The target was an Imm1 family immunity protein from Burkholderia, possibly a single domain of it. Its site was made mostly of strands, with hydrophobic side chains among polar ones and acidic residues in the adjoining loops.

Target sequence: MYADDFDGENEVATLDELIEFLGRKPAFNANNFTLTFEDDGFPQLNIFSKDEIAVVYYMDAGENFVSQGRSREVAVETFYENKLGGEVKLAKSCVVAKDEAIEAAKQFFSTRKRPDVLSWDEL

Starting nanobody: QVQLVESGGGLVQAGGSLRLSCAASGFTSSIFIMWWYRQAPGKEREWVAAIRESDGRTWYADSVKGRFTISRDNAKNTVYLQMNSLKPEDTAVYYCNVITFPVVEPRSDYWGQGTQVTVSA

Structure prediction before any mutation:
């Protein structure tokens, strides 16, 4: 599996390596992960992580989804695109726990399919 | 008002080149990924190339690797598709697609109207 974050590209061969990689918080107590299997880049799992929360995207060329969280609040949460900032404001209704995002990533690693441990909204 | 306007299509002989442009305007949410798709008569729409806004990382469908290049303007308002070594099989309507980050908006996927590319033998 190819995995990149604020600090660049990595290869992840095991679930233990994946879990350790997803624990990285290089800046702002945050990260921005992209998980892919091959150079074709799709399907891909994108994870915005900050503190103990995340927003997850599953992208597969025309079948694109964002995580559905529990919040009904009409508000935003700030995440970061890179280690220099690049603020991204995401709907609180999409926010999940970081542990749930990690479980989704483990499923994606094992199946190469959209994880069913999360609820999703189609984009 | 969100707008995506493709331009640069036309008629070209096989082996020739074209450069498509997609001008993006009116977005209130940040752009996540920009795509080029194409649809030939009687076929399903297929992705061709993608570029991620944050770092400019690119991806290509196998059918166009080495021939097509997606790029963006440094101002990040326009996306290009450089198409080289064109083949009759590349004949299609080419569409620009933008995925934004969801804020409170009901929609985060946007499409242009398309530009026709015709490659003659």
């Amino acid at each position: 599996m190819y995995a990149d974050d604020f600090d660049g590209e990595n290869e992840v061969a095991t679930l233990d390596e994946l879990i350790e990689f997803l624990g990285r918080k290089p800046a702002f107590n945050a990260n921005n992960f992209t998980l892919t299997f091959e150079d074709d880049g799709f399907p891909q799992l994108n994870i915005f992580s900050k503190d103990e929360i995340a927003v997850v995207y599953y992208m597969d060329a025309g079948e694109n989804f964002v995580s559905q969280g529990r919040s009904r609040e009409v508000a935003v949460e700030t995440f970061y695109e890179n280690k220099l900032g690049g603020e991204v404001k995401l709907a609180k209704s999409c926010v999940v726990a970081k542990d749930e995002a990690i479980e989704a990533a483990k499923q994606f690693f094992s199946t190469r399919k959209r994880p069913d441990v999360l609820s999703w909204d189609e984009l | 008002q969100v707008q995506l306007v493709e331009s640069g299509g036309g008629l070209v002989q096989a082996g020739g080149s074209l450069r498509l442009s997609c001008a993006a305007s009116g977005f209130t949410s940040s752009i996540f990924i920009m795509w080029w798709y194409r649809q030939a008569p009687g076929k399903e729409r297929e992705w061709v190339a993608a570029i991620r806004e944050s770092d400019g990382r690119t991806w290509y469908a196998d059918s166009v690797k080495g021939r097509f290049t997606i790029s963006r303007d440094n101002a990040k308002n326009t996306v290009y598709l450089q198409m080289n070594s064109l083949k009759p099989e590349d004949t299609a309507v080419y569409y620009c697609n933008v995925i934004t980050f969801p804020v409170v908006e009901p929609r985060s996927d946007y499409w242009g109207q398309g530009t026709q590319v015709t490659v003659s033998a």

Structures and binding outcomes alike were computed rather than measured. Numbering ran sequentially along each chain. Every edit was made on the binder, starting from the best design so far, called the parent sequence.

At the start, binder F32, I99 and F101 covered a target patch that included F48, Y57, M59, V88 and L90. Binder W35, W47, A50 and W59 gathered around target F42, while binder Y37 hydrogen-bonded to the backbone of target G62.

Trial 1 put I31S/R52L on the binder, and predicted binding fell sharply. In CDR2, R52 had formed a salt bridge with target D4 and a hydrogen bond to target T34, while I31 in CDR1 had only grazed target E81. Leucine could supply neither polar interaction, a plausible cause, although the variant could not be placed reliably on the target.

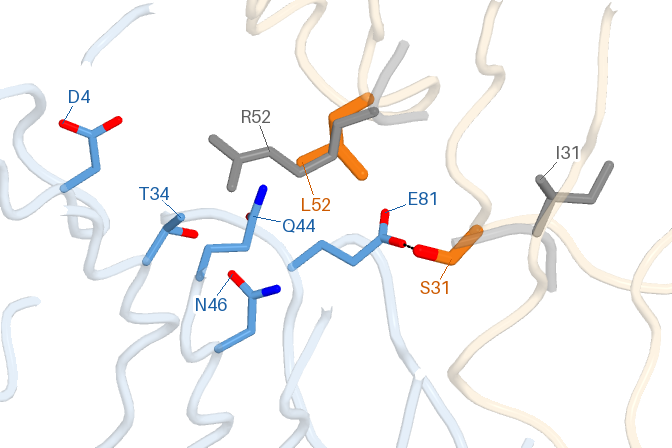
R52L and I31S near target D4, T34 and E81, with old side chains gray, new ones orange and target residues blue. The close-ups each come from a single predicted structure, whose polar contacts are dashed; a bond that most other predictions lack is treated as absent in the text.

Carrying I99F/F101V in trial 2, the binder was predicted to bind far worse than the parent sequence. In CDR3, I99 had rested on target M59, and F101 against target F48, Y57, V88 and L90. No dependable pose emerged, but valine may have underfilled that hydrophobic patch, or the new phenylalanine may have crowded its neighbours.

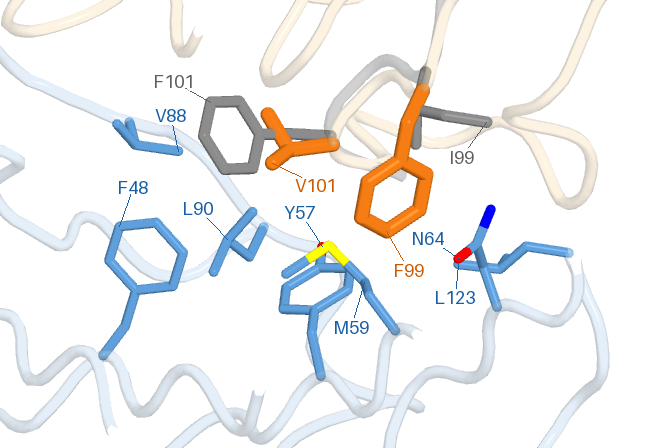
F101V and I99F near target F48, Y57, M59, V88 and L90.

With F101W/D109E in trial 3, the binder ranked far below the parent sequence in predicted binding. Tryptophan kept the partners of F101, while elsewhere in CDR3, E109 settled against target L123 and I99 reached target N64. These contacts did not explain the drop.

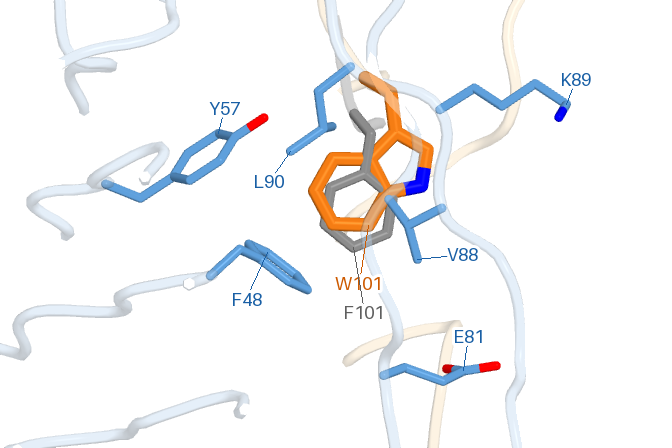
F101W among target F48, Y57, V88 and L90.

For F32V/V103Y in trial 4, computed binding was much lower. F32 in CDR1 had lain against target N46, Y57 and M59, whereas V103 in CDR3 had only brushed target V76, K89 and A91. The variant's placement was uncertain; either losing the ring at 32 or adding bulk at 103 could have been responsible.

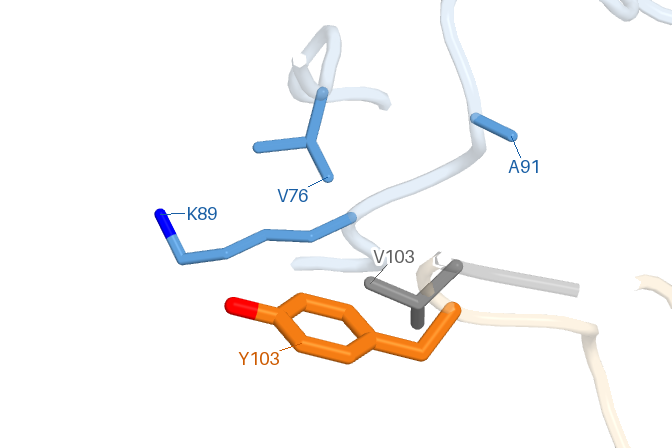
V103Y beside target V76, K89 and A91.

Variant M34V/P102A, in trial 5, was predicted to enhance affinity. Position 34 in CDR1 made no lasting target contact before or after. In CDR3, A102 kept the backbone pairing with target A91, replaced packing against target Y57 with a backbone hydrogen bond to it, and met target V66. Binder S108 also gained contact with target L123. Alanine has the backbone NH that proline lacks, which may have allowed the new bond, though V34 could have helped indirectly. This variant became the parent sequence.

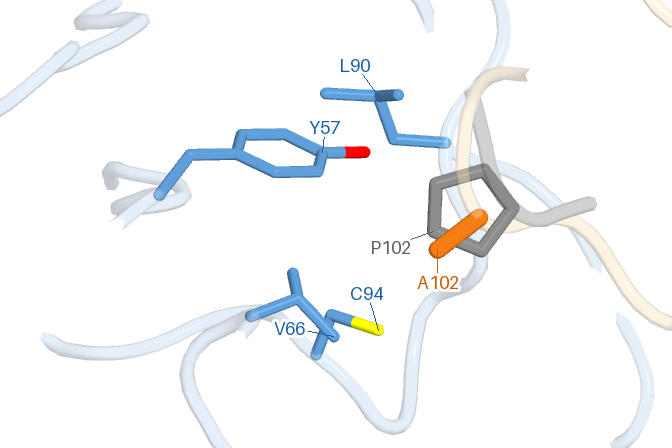
P102A beside target Y57, V66, L90 and C94.

Trial 6 placed R57A/A102S on the binder, and modelled binding went down. Alanine at CDR2 position 57 gave up the salt bridge to target D4. S102 kept its backbone bonds but left target V66, a nonpolar neighbour probably less suited to a hydroxyl. Binder V104 also lost target V74 and A75.

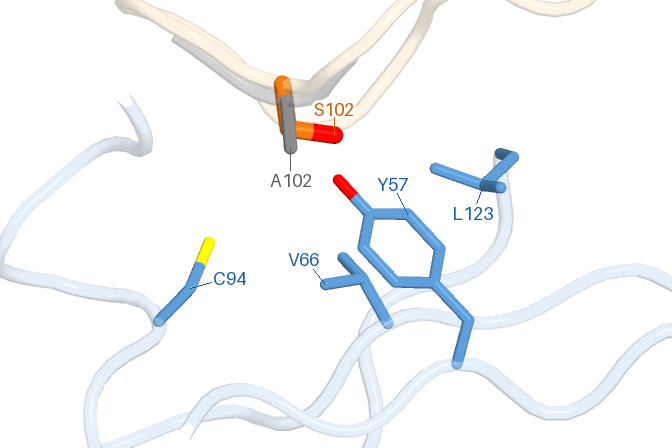
A102S beside target Y57, V66 and C94.

Carrying R57P/W59Y in trial 7, the binder was expected to bind worse than the parent sequence. The salt bridge from position 57 to target D4 disappeared again. Y59 in CDR2 still covered the target's D40–F42 loop and hydrogen-bonded to target Q44, but binder F101 lost target Y57. Together with trial 6, this suggested that the positive charge at 57 was useful.

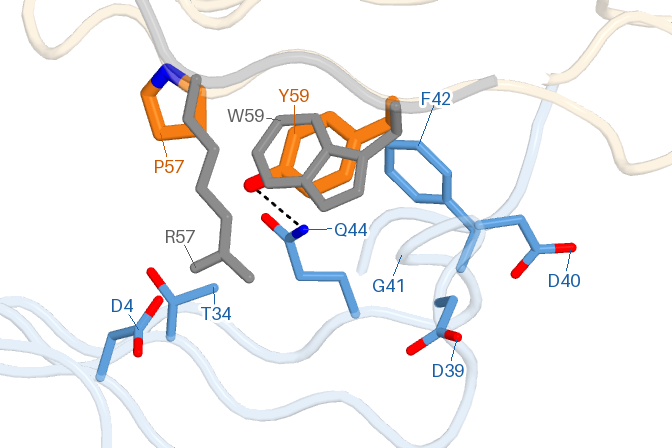
W59Y and R57P near target D4, D40, F42 and Q44.

With W59Y/S108A in trial 8, predicted binding ranked far below that of the parent sequence. The smaller ring at 59 stayed on the target's D40–F42 loop but no longer reached its Q44, and A108 in CDR3 still touched target L123. Binder A102 lost target V66, and binder V104 lost target V74 and A75, so CDR3 may have loosened.

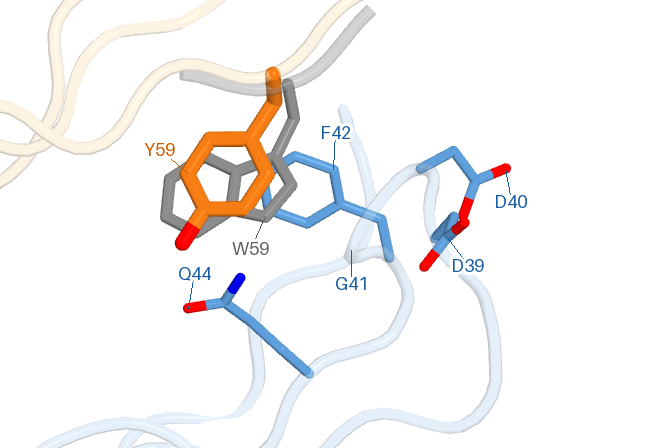
W59Y against target D40, G41, F42 and Q44.

For F32A/D109E in trial 9, modelled binding was far lower. Alanine kept no stable hold on target N46, Y57 or M59, and binder I99 and A102 lost packing too. E109, like the aspartate, only skimmed target L123. The missing ring seemed the likelier cause, although D109E had also accompanied the large drop in trial 3.

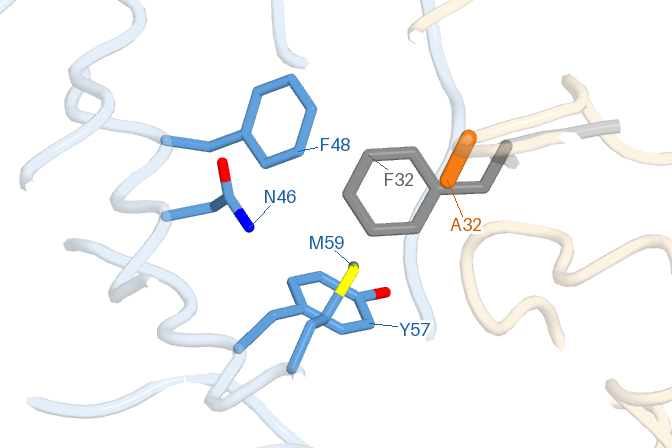
F32A near target N46, Y57 and M59.

Variant F32L/F101Y, in trial 10, was predicted to lower affinity greatly. L32 retained target Y57 and M59 but not N46, and binder I99 shifted from target M59 to L123. Y101 kept its hydrophobic partners and hydrogen-bonded to target E81. That bond may not have repaid the cost of burying a hydroxyl and losing the flat ring at 32.

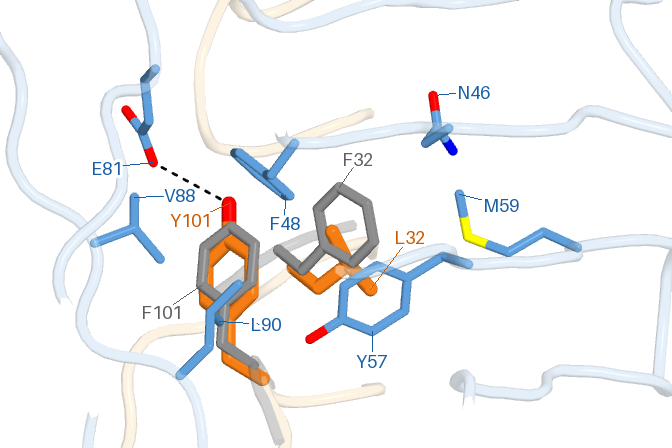
F101Y and F32L among target N46, F48, Y57, M59 and E81.

Trial 11 put S54Y/D109N on the binder, and predicted binding rose. In CDR2, S54 had hydrogen-bonded to target E81; the longer tyrosine still leaned on E81 but bonded to target N32 instead. N109 packed against target L123 and hydrogen-bonded to its backbone, while binder S108 lost its packing there. Since L123 ended the target chain, a neutral amide able to donate a hydrogen bond plausibly suited it better than an acid. Neither edit was tested alone, and both entered the parent sequence.

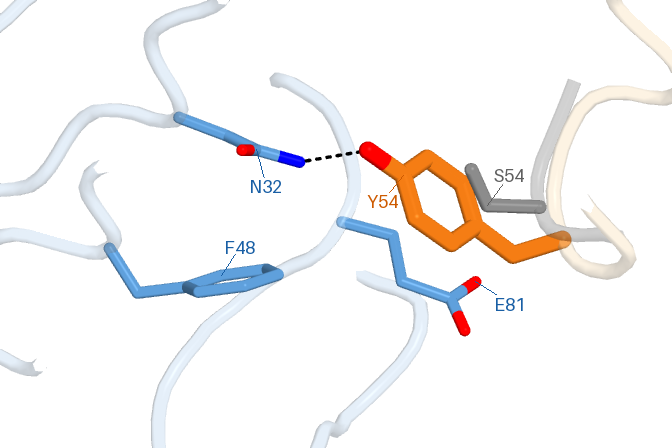
S54Y beside target N32, F48 and E81.

Carrying V103G/V104L in trial 12, the binder was predicted to bind much like the parent sequence, which was retained. Position 103 remained at the fringe of target K89 and A91. L104 added target V76 to V74 and A75, and binder W35 reached target D60. The extra packing either mattered little or was offset by glycine's flexibility.

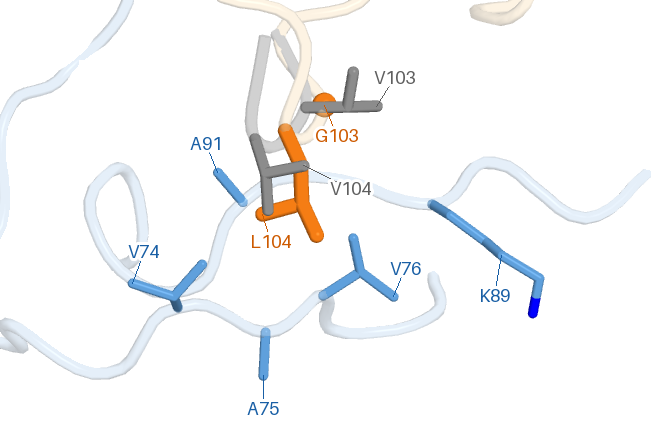
V104L and V103G near target V74, A75, V76, K89 and A91.

With I99T/S108G in trial 13, the binder ranked below the parent sequence in computed binding. T99 still touched target M59, but G108 lost even a glancing contact with target L123. Binder I33 came off target M59, and binder V104 off target V74 and A75. A more polar, more flexible CDR3 may have sat less snugly.

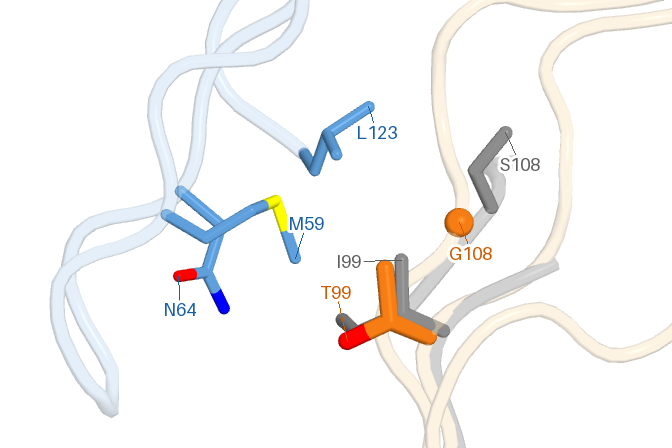
I99T and S108G near target M59, N64 and L123.

For R52T/V104K in trial 14, expected binding was much lower. The short threonine lost arginine's hydrogen bond to target T34, and lysine scarcely met target V74, where valine had covered V74 and A75. Binder Y54 and N109 also lost their hydrogen bonds to the target. Both the reduced reach at 52 and a charge facing a nonpolar surface could have contributed.

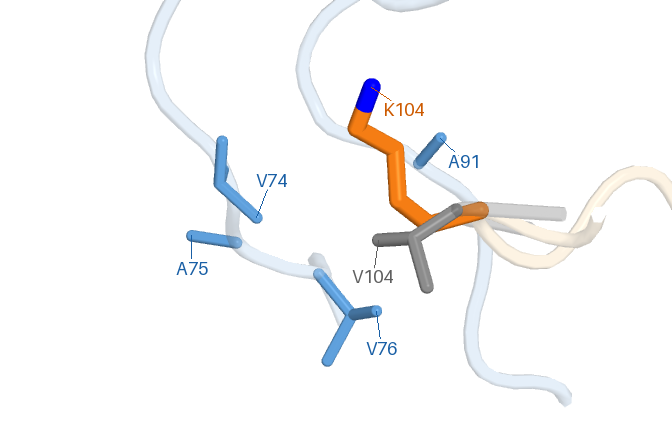
V104K beside target V74, A75 and V76.

Variant F32Y/I33T, in trial 15, was modelled as affinity-lowering. Y32 hydrogen-bonded to target N46 and stayed against target Y57 and M59. However, its CDR1 neighbour T33 hardly reached M59, which isoleucine had packed against, and binder I99 left that methionine too. New polar contacts apparently did not make up for the lost hydrophobic cover.

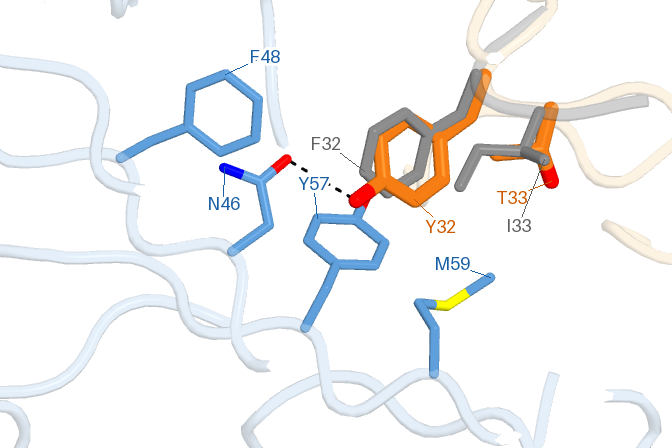
F32Y and I33T near target N46, Y57 and M59.

Trial 16 placed I99L/V104L on the binder, and predicted binding stayed about level, leaving the parent sequence unchanged. L99 lay on target L123 instead of M59, and L104 again added target V76. Binder W35 lost target A61, and binder F101 lost target Y57. Exchanging one aliphatic side chain for another seemed tolerable at these positions.

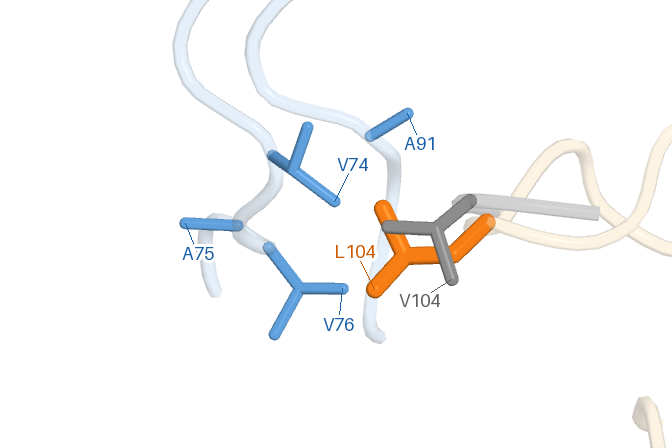
V104L beside target V74, A75 and V76.

Carrying Y54S/F101Y in trial 17, the binder was computed to bind worse than the parent sequence. Serine kept contact with target E81 but lost the hydrogen bond to target N32. Y101 bonded to E81 while losing target Y57. As in trial 10, that new bond came with a poorer prediction, though the other edit could have been responsible.

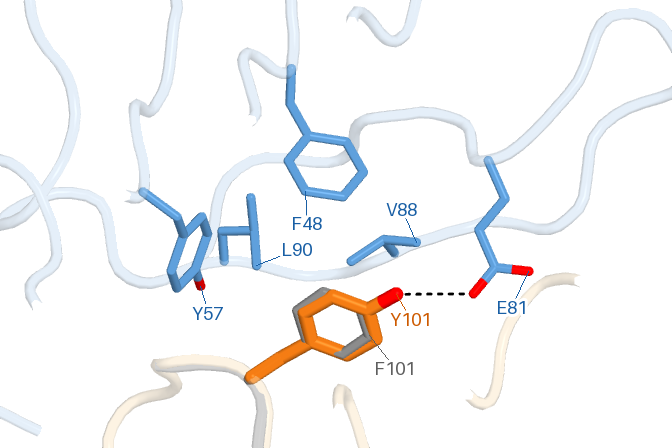
F101Y among target F48, Y57, E81, V88 and L90.

With Y54S/A102P in trial 18, the binder ranked below the parent sequence in predicted binding. S54 again gave up target N32. Proline packed against target Y57, V66 and C94 and still paired with target A91, but lost the backbone hydrogen bond to Y57. Because binder V34 and N109 remained, the result suggested that Y54, A102 or both had contributed to the earlier gains.

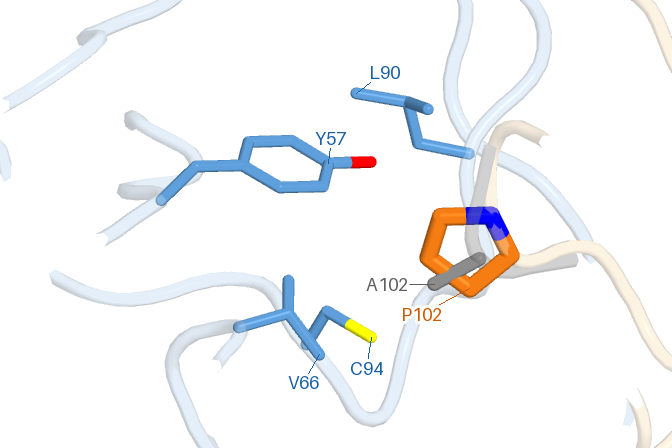
A102P beside target Y57, V66, L90 and C94.

The best design was the trial 11 variant, carrying M34V/S54Y/P102A/D109N, and it was predicted to bind far better than the starting nanobody.

Final sequence: QVQLVESGGGLVQAGGSLRLSCAASGFTSSIFIVWWYRQAPGKEREWVAAIREYDGRTWYADSVKGRFTISRDNAKNTVYLQMNSLKPEDTAVYYCNVITFAVVEPRSNYWGQGTQVTVSA

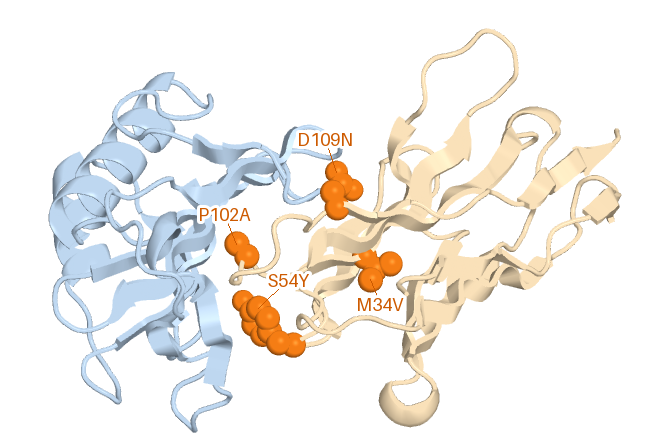
The whole final complex, with the target pale blue, the binder pale orange and side chains that differ from the start as orange spheres.

The predictions favored a hydrophobic centre with polar contacts around it, though paired edits left each position's share uncertain. Binder F32 and F101 covered the target's strands around F48, Y57 and M59, and every variant replacing either, even with another aromatic, fared worse. Aliphatic side chains suited binder positions 33, 99 and 104, with leucine tolerated at the last two. Tryptophan was preferred at binder 59, over target F42, alongside the unedited binder W35 and W47.

Around that centre, the predictions favored binder arginines at 52 and 57 facing target T34 and D4, tyrosine at 54 reaching target N32, alanine at 102 with its backbone bonded to target Y57 and A91, and asparagine at 109 against target L123. They argued against shortening those arginines, placing polar side chains on the hydrophobic contacts, and using proline at binder 102 or an acid at binder 109.